Mutating an antibody Fv against a peptidoglycan binding-like domain

The target was a peptidoglycan binding-like domain-containing protein from Hyphomicrobiaceae, possibly just one domain of it. The site lay mostly on loops rich in arginine, aspartate and asparagine. None of these antibodies was made or tested, so every structure and effect on binding is a prediction.

Target sequence: MPCRPGSGPVEVCDGPPIRSNLRRGDNNDQVKTLQCTLKTYYGADLEVDGDFGRGTQAAVRAFQKKNGLSADGVVGNKTLEALL

Starting Fv: VH: EVQLQQSGPELVQPGASVKISCKTSGYTGTYKQYHWVKQSHGKSLEWIGGIDAEDDKASYKQSFKDKATLTVDKSSSTAYMELNSLTSEDSAVYYCATSSKAYWGQGTLVTVSA VL: DILLTQSPAILSVSPGERVSFSCRASQSVINRLHWFQQRINGSPRLLIEYASILKSGIPSRFSGSGSGTDFTLTINSVESEDIADYYCQQDESEVLTFGSGTKLEIK

Backbone model:
Amino acid sequence: MPCRPGSGPVEVCDGPPIRSNLRRGDNNDQVKTLQCTLKTYYGADLEVDGDFGRGTQAAVRAFQKKNGLSADGVVGNKTLEALL
Amino acid sequence: EVQLQQSGPELVQPGASVKISCKTSGYTGTYKQYHWVKQSHGKSLEWIGGIDAEDDKASYKQSFKDKATLTVDKSSSTAYMELNSLTSEDSAVYYCATSSKAYWGQGTLVTVSA
Amino acid sequence: DILLTQSPAILSVSPGERVSFSCRASQSVINRLHWFQQRINGSPRLLIEYASILKSGIPSRFSGSGSGTDFTLTINSVESEDIADYYCQQDESEVLTFGSGTKLEIK
């Protein structure tokens, strides 16, 4: 999944850009951005609560599988590149 | 505004147990992970363990595996740590935290008297 | 367990000076190295997460750098309110660890 066509920064999802390895147990505003991105642009059924739980982990793994990535549930550099 | 309120100070005798509470308020969701930290007088911070509130699974530093028991009551947004078989070496301030958000309880002083 | 070694144990500086705190990990923590401030009688306060991301509400004189095993916290111009202990902490491994801390004193 390449970057969104014709877009600058994602303006639909408020919050800081995702810049870090995010995974289950993380609780911060970057997780809110991740959850919003997965929900809005990739159809995940998530609450945007900033708390990386079981549901967020499953959504990341599903995204990773669909994009040919290791489905480890960790938003590292490869997953982040695919999201953006 | 998120706040973690811990139970008050404990003065106990050797061999006793204590259960420290950590109640979360001001958060619109339920925190999914809590951590507990020990700080002996004038010493650095030492991680005791953490608990995932979604599956009730706790992880412990090896040295605390037989000392501490972590639980969580999701309905009241309260995490608990029970310390057993207390000795003078357990006298410390104990904190709860959700470290990724910089939210820490105020600390609970546990004093084990001779 | 991942050992975090902080140096020096004590930094004694004058107001307005630039100071740096060192944290070295016994194995790579990638970018999962976080910095905390603890004032006397206070709870720890998160300053920097993920090596270099300044938390909202933390003064811009604080910054962090590094990756892998070598990390630095910097205060560009020390103020009297910065008197505190400073700790690094990693959560790359399942077992979280803290450094032994560096005490900042003002001359």

Numbering runs sequentially along each chain, with no antibody scheme. At the start, heavy-chain Asp52, Glu54 and Asp55 formed salt bridges with target Arg24, and heavy-chain Lys32 paired with target Asp49 and Asp51. The light chain met target Ser20, Asn21, Arg23 and Asp26.

Round 1 tried heavy-chain Ser99Gly + light-chain Ile53Val, and the modelled interface improved. The serine had made no stable contact, while the glycine grazed target Gly25. The isoleucine had brushed target Arg19, Ser20 and Gln30, and the smaller valine settled against Arg19. Light-chain Glu49 and Glu92 gained hydrogen bonds to target Asn28 and Asn21 respectively, although light-chain Asp91 lost its backbone bond to target Arg23. Smaller residues may have allowed a closer fit, but neither mutation was tested alone. Both were carried forward.

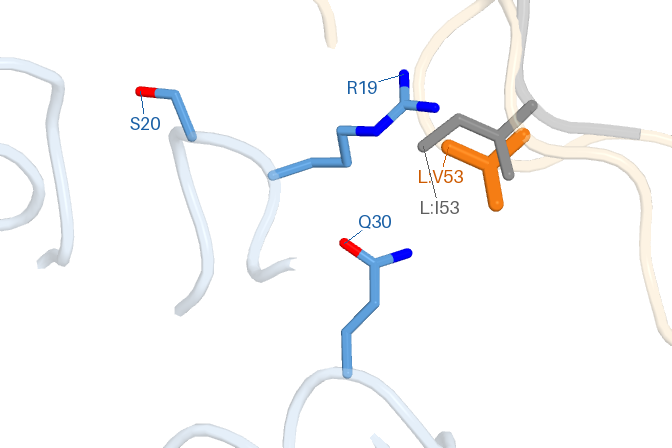
Light-chain Ile53Val near target Arg19, Ser20 and Gln30, with the old side chain in gray, the new one in orange and the target residues in blue. Each close-up shows one of several predicted models, with close polar atoms joined by dashes; the text goes by what most predictions agree on, which may be fewer bonds.

In round 2, heavy-chain Asp52Gly made the modelled interface deteriorate sharply relative to the best design so far. This CDR-H2 aspartate had formed a salt bridge with target Arg24, and without it the antibody could not be placed reliably. Glycine removes the charge and loosens the backbone, and either could have been responsible. The aspartate stayed.

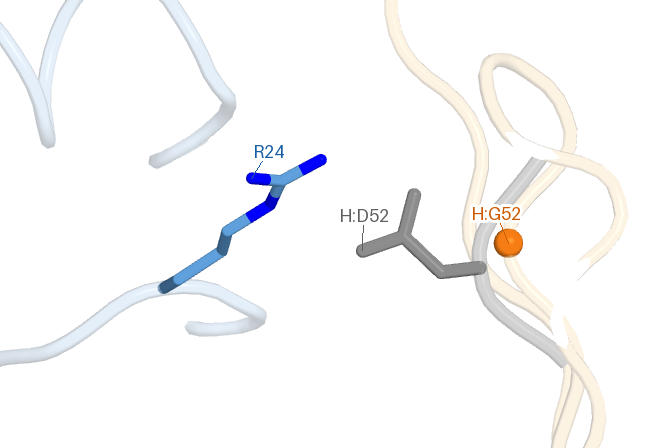
Heavy-chain Asp52Gly and target Arg24, with the variant laid onto the earlier design's pose.

Round 3 was light-chain Tyr50Phe, and the modelled interface deteriorated. The CDR-L2 tyrosine had hydrogen bonded to target Asp26 and Asn28 while resting against Leu22 and Gln30. Phenylalanine, which lacks the hydroxyl, lost those bonds and lay against target Ser20 instead. Light-chain Asn31 also lost its bonds to target Ser20 and Asn21. The hydroxyl probably positioned the ring on this polar surface, and tyrosine was kept.

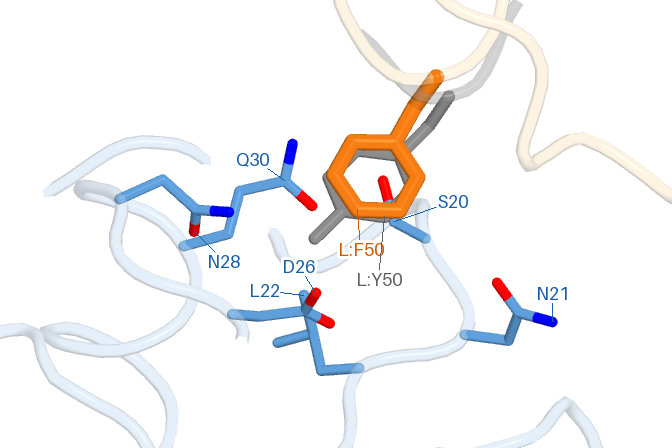
Light-chain Tyr50Phe among target Ser20, Leu22, Asp26, Asn28 and Gln30.

With heavy-chain Glu54Asp in round 4, the modelled interface deteriorated badly. The shorter CDR-H2 acid kept the salt bridge to target Arg24 and the contacts with target Arg54, but no longer packed against target Gly53. Light-chain Tyr50 also came away from target Gln30. Glutamate's extra methylene may have let it reach its partners without strain, though these small contact changes hardly explain so large a drop. The mutation was discarded.

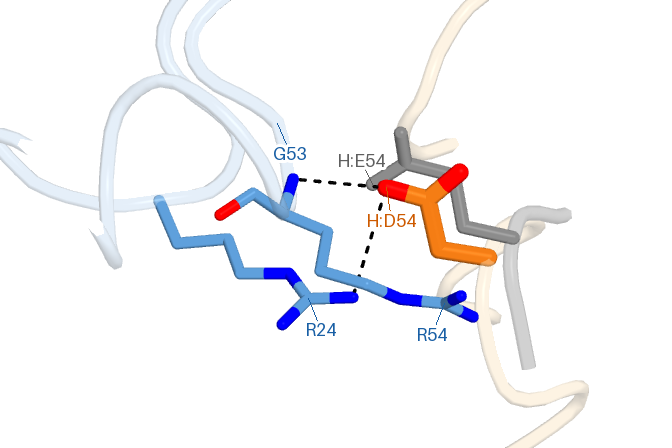
Heavy-chain Glu54Asp beside target Arg24, Gly53 and Arg54.

Round 5 introduced light-chain Asn31Asp, which improved the modelled interface. In CDR-L1, asparagine had bonded to the backbone of target Ser20 and to Asn21, whereas aspartate bonded to the backbone of Asn21 and packed against that residue. Light-chain Ile30 also came to rest on target Asn21, while light-chain Val53 eased off target Arg19. A carboxylate is a good acceptor for a backbone NH, and its charge may have suited this arginine-rich loop. The mutation joined the best design so far.

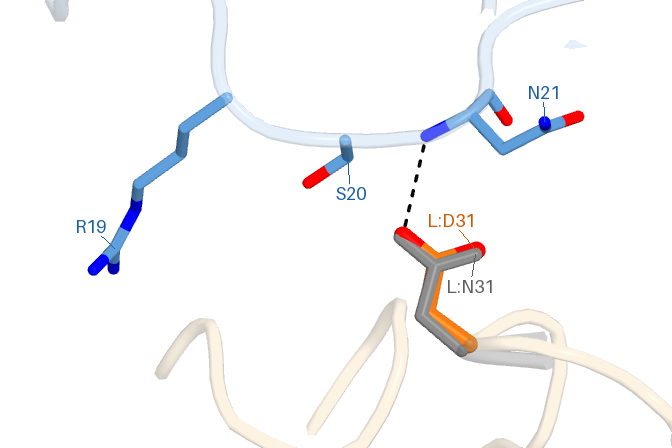
Light-chain Asn31Asp with target Arg19, Ser20 and Asn21.

Next door, round 6 tested light-chain Ile30Ala, and the modelled interface deteriorated. Isoleucine had leaned on target Asn21, but alanine made no lasting contact. A methyl group was presumably too short to reach, so isoleucine remained.

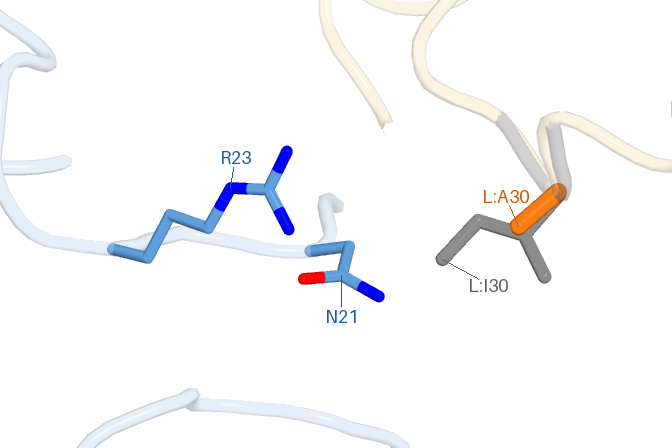
Light-chain Ile30Ala near target Asn21 and Arg23.

Round 7 combined heavy-chain Asp52Trp + light-chain Arg32Tyr, and the modelled interface deteriorated severely. The aspartate had paired with target Arg24. The arginine had formed a salt bridge with target Asp26, bonded to the backbone of Asn21 and lain against Arg23. With aromatics replacing both charges, no dependable binding pose emerged. The blame cannot be divided, although round 2 had already suggested that the aspartate mattered. Neither mutation was kept.

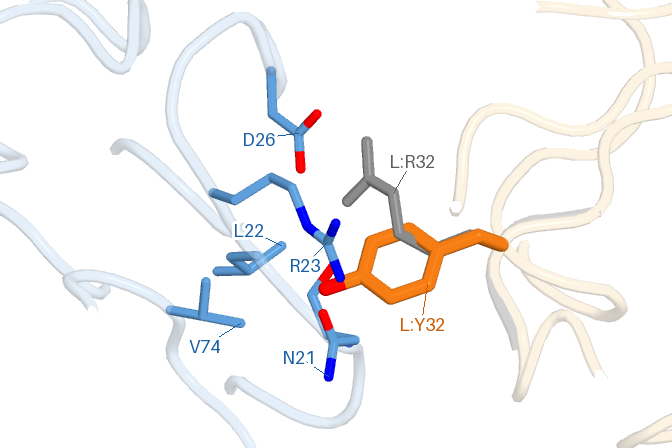
Light-chain Arg32Tyr near target Asn21, Arg23 and Asp26, with the variant superimposed on the earlier design's pose.

Heavy-chain Lys101Phe, in round 8, left the modelled interface essentially unchanged. Neither side chain at this CDR-H3 position held a contact with the target, which probably explains why such different chemistry was tolerated. Some contacts lapsed elsewhere, including the salt bridge from heavy-chain Lys32 to target Asp51, at no evident cost. The best design so far retained heavy-chain Lys101.

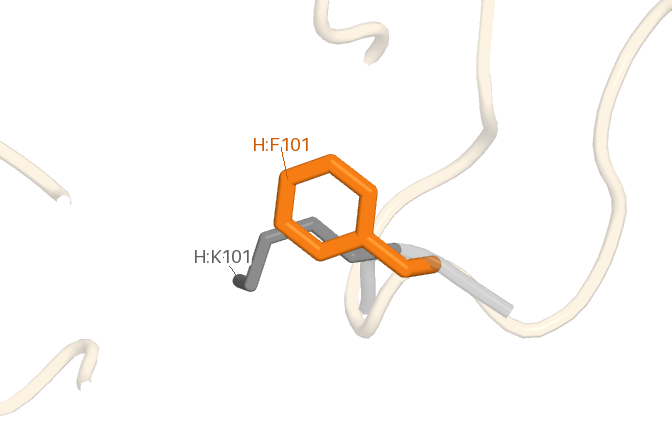
Heavy-chain Lys101Phe, with no target residue close enough to be drawn.

Round 9 tried heavy-chain Gln33Thr, and the modelled interface improved. The CDR-H1 glutamine had packed against target Gly25, which threonine only skimmed. The gains appeared elsewhere: heavy-chain Asp55 recovered the salt bridge to target Arg24 it had made at the start, and the backbone of heavy-chain Ser100 bonded to target Asn27. Heavy-chain Lys32 gave up its salt bridge to target Asp51. The shorter side chain may have let neighboring loops seat better, and it was carried forward.

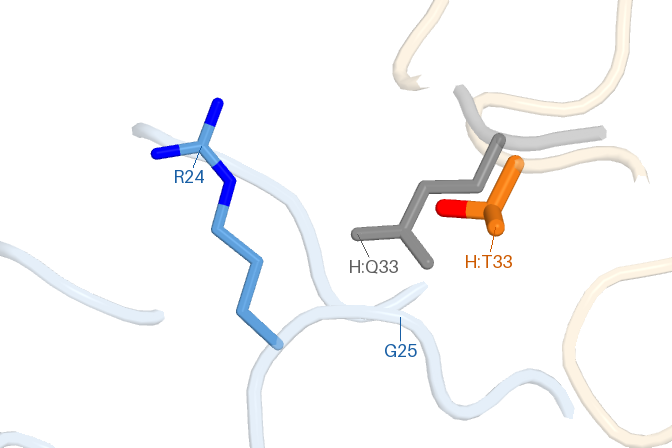
Heavy-chain Gln33Thr beside target Arg24 and Gly25.

In round 10, heavy-chain Tyr31Lys + light-chain Arg32Lys caused a large deterioration in the modelled interface. The tyrosine had covered target Asn27, and the arginine had engaged target Asn21, Arg23 and Asp26. The variant's pose was too uncertain to read contacts from. Lysine keeps arginine's charge but lacks its flat, multiply bonding guanidinium group, although losing the tyrosine ring could equally have been the cause. Both mutations were dropped.

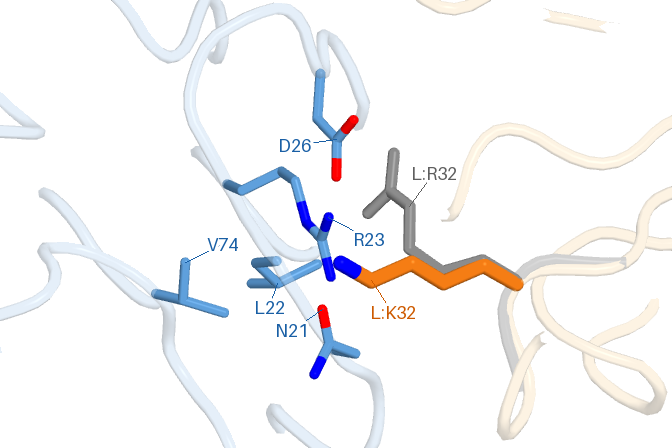
Light-chain Arg32Lys near target Asn21, Arg23 and Asp26, with the variant overlaid on the earlier design's pose.

Round 11 was light-chain Glu92Phe, under which the modelled interface deteriorated. This CDR-L3 position kept its backbone hydrogen bond to target Arg23 but lost the salt bridge to it. Aromatic rings can stack on arginine, yet no such packing appeared here, so the charge pair seemed the better match. Glutamate stayed.

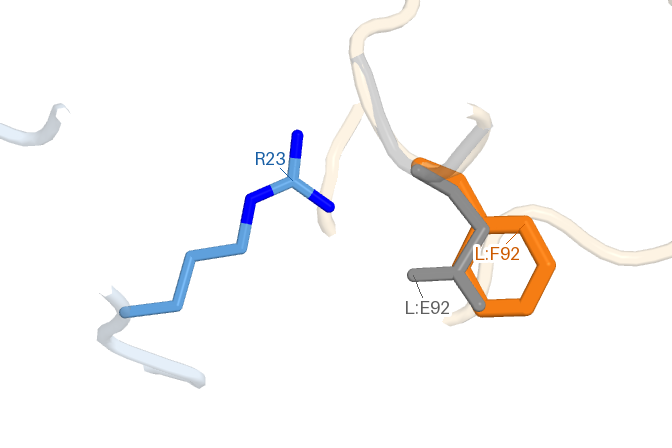
Light-chain Glu92Phe and target Arg23.

When round 12 introduced heavy-chain Ser100Tyr, the modelled interface deteriorated. The CDR-H3 serine had hydrogen bonded with target Asn27 through both its backbone and its side chain. Tyrosine packed against target Asp26 and Asn27 without those bonds. Heavy-chain Tyr31 also left target Asn27, and light-chain Glu49 lost its bond to target Asn28. The ring probably crowded a close polar fit, and it was not adopted.

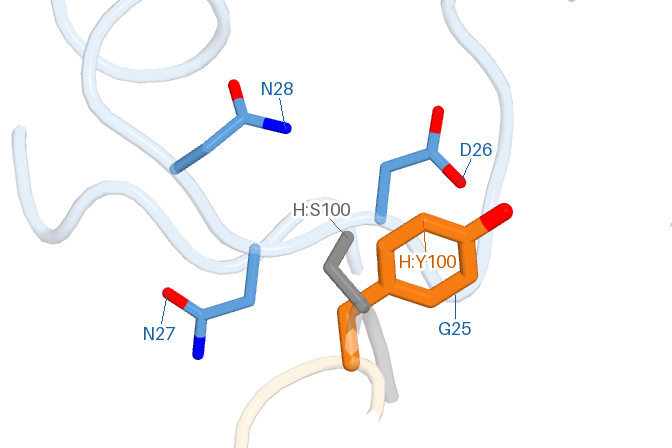
Heavy-chain Ser100Tyr along target Gly25, Asp26, Asn27 and Asn28.

Round 13 tested the reversion light-chain Asp31Asn, and the modelled interface deteriorated. Asparagine regained its bonds to target Asn21 and the backbone of Ser20, but the bond to the Asn21 backbone disappeared, as did the packing of light-chain Ile30 on that residue. This agreed with round 5, now with heavy-chain Thr33 present, and aspartate was retained.

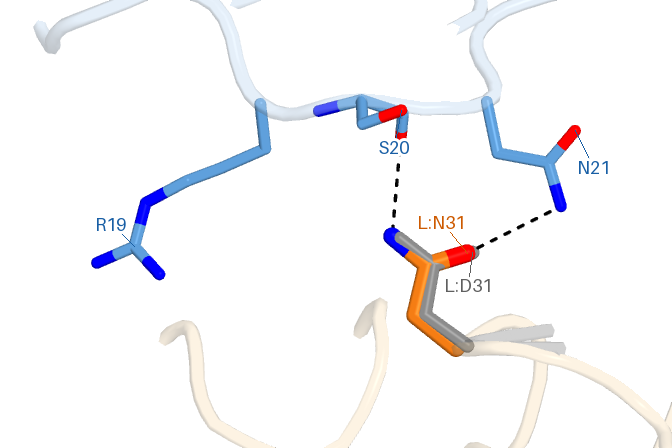
Light-chain Asp31Asn with target Arg19, Ser20 and Asn21.

With heavy-chain Lys32Tyr + light-chain Val53Leu in round 14, the modelled interface deteriorated steeply. The CDR-H1 lysine had formed a salt bridge with target Asp49 and hydrogen bonds with Asp51, whereas tyrosine found no stable partner. Heavy-chain Tyr31 shifted from target Asn27 to target Asp51, Phe52 and Gly53. Leucine packed against target Arg19 and Gln30, which valine had only brushed. Losing the lysine at an acidic patch looks the likelier cause, but it was not isolated. Neither mutation went forward.

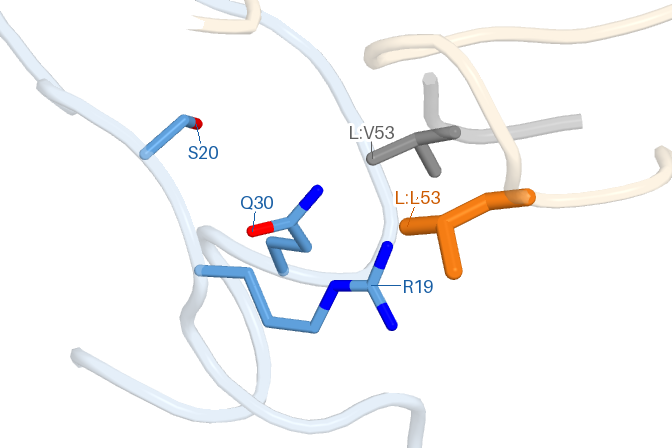
Light-chain Val53Leu near target Arg19, Ser20 and Gln30.

Round 15 paired heavy-chain Thr98Trp + light-chain Glu49Gln, and the modelled interface deteriorated greatly. The threonine had lightly touched target Asn27, and tryptophan held no contact. The framework glutamate had bonded to and packed against target Asn28, which glutamine scarcely reached. Heavy-chain Lys32 also switched its salt bridge from target Asp49 to Asp51. Bulk in CDR-H3, loss of a charged acceptor, or both may have shifted the fit. The pair was rejected.

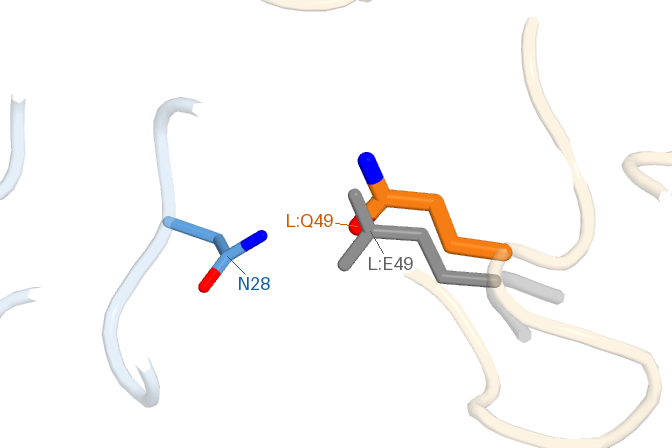
Light-chain Glu49Gln and target Asn28.

The best design overall came from round 9, carrying heavy-chain Gln33Thr + Ser99Gly and light-chain Asn31Asp + Ile53Val. Its modelled interface was much improved over the start and was predicted with confidence.

Final Fv: VH: EVQLQQSGPELVQPGASVKISCKTSGYTGTYKTYHWVKQSHGKSLEWIGGIDAEDDKASYKQSFKDKATLTVDKSSSTAYMELNSLTSEDSAVYYCATGSKAYWGQGTLVTVSA VL: DILLTQSPAILSVSPGERVSFSCRASQSVIDRLHWFQQRINGSPRLLIEYASVLKSGIPSRFSGSGSGTDFTLTINSVESEDIADYYCQQDESEVLTFGSGTKLEIK

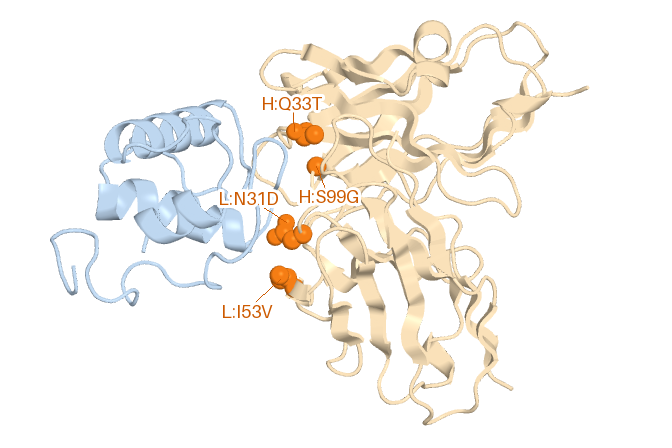
The whole final complex, with the target in pale blue, the antibody in pale orange and the side chains that differ from the start as orange spheres.

For this target, the predictions favor matched charges: heavy-chain Asp52, Glu54 and Asp55 around target Arg24, light-chain Glu92 at target Arg23 and, on evidence from paired mutations only, heavy-chain Lys32 at target Asp49 and light-chain Arg32 at target Asp26. Around target Asn21 they favor light-chain Asp31, with Ile30 long enough to pack. Target Asp26 to Asn28 appear best served by hydrogen bonds from light-chain Tyr50, a small heavy-chain Ser100 and probably light-chain Glu49, with heavy-chain Tyr31 packing alongside.

At the margins, the predictions favor compact residues: heavy-chain Thr33, and heavy-chain Gly99 together with light-chain Val53. They argue against trading salt bridges or close hydrogen bonds for aromatic bulk, and against assuming that a conservative swap is safe, since shortening heavy-chain Glu54 and removing the hydroxyl of light-chain Tyr50 each made the modelled interface deteriorate.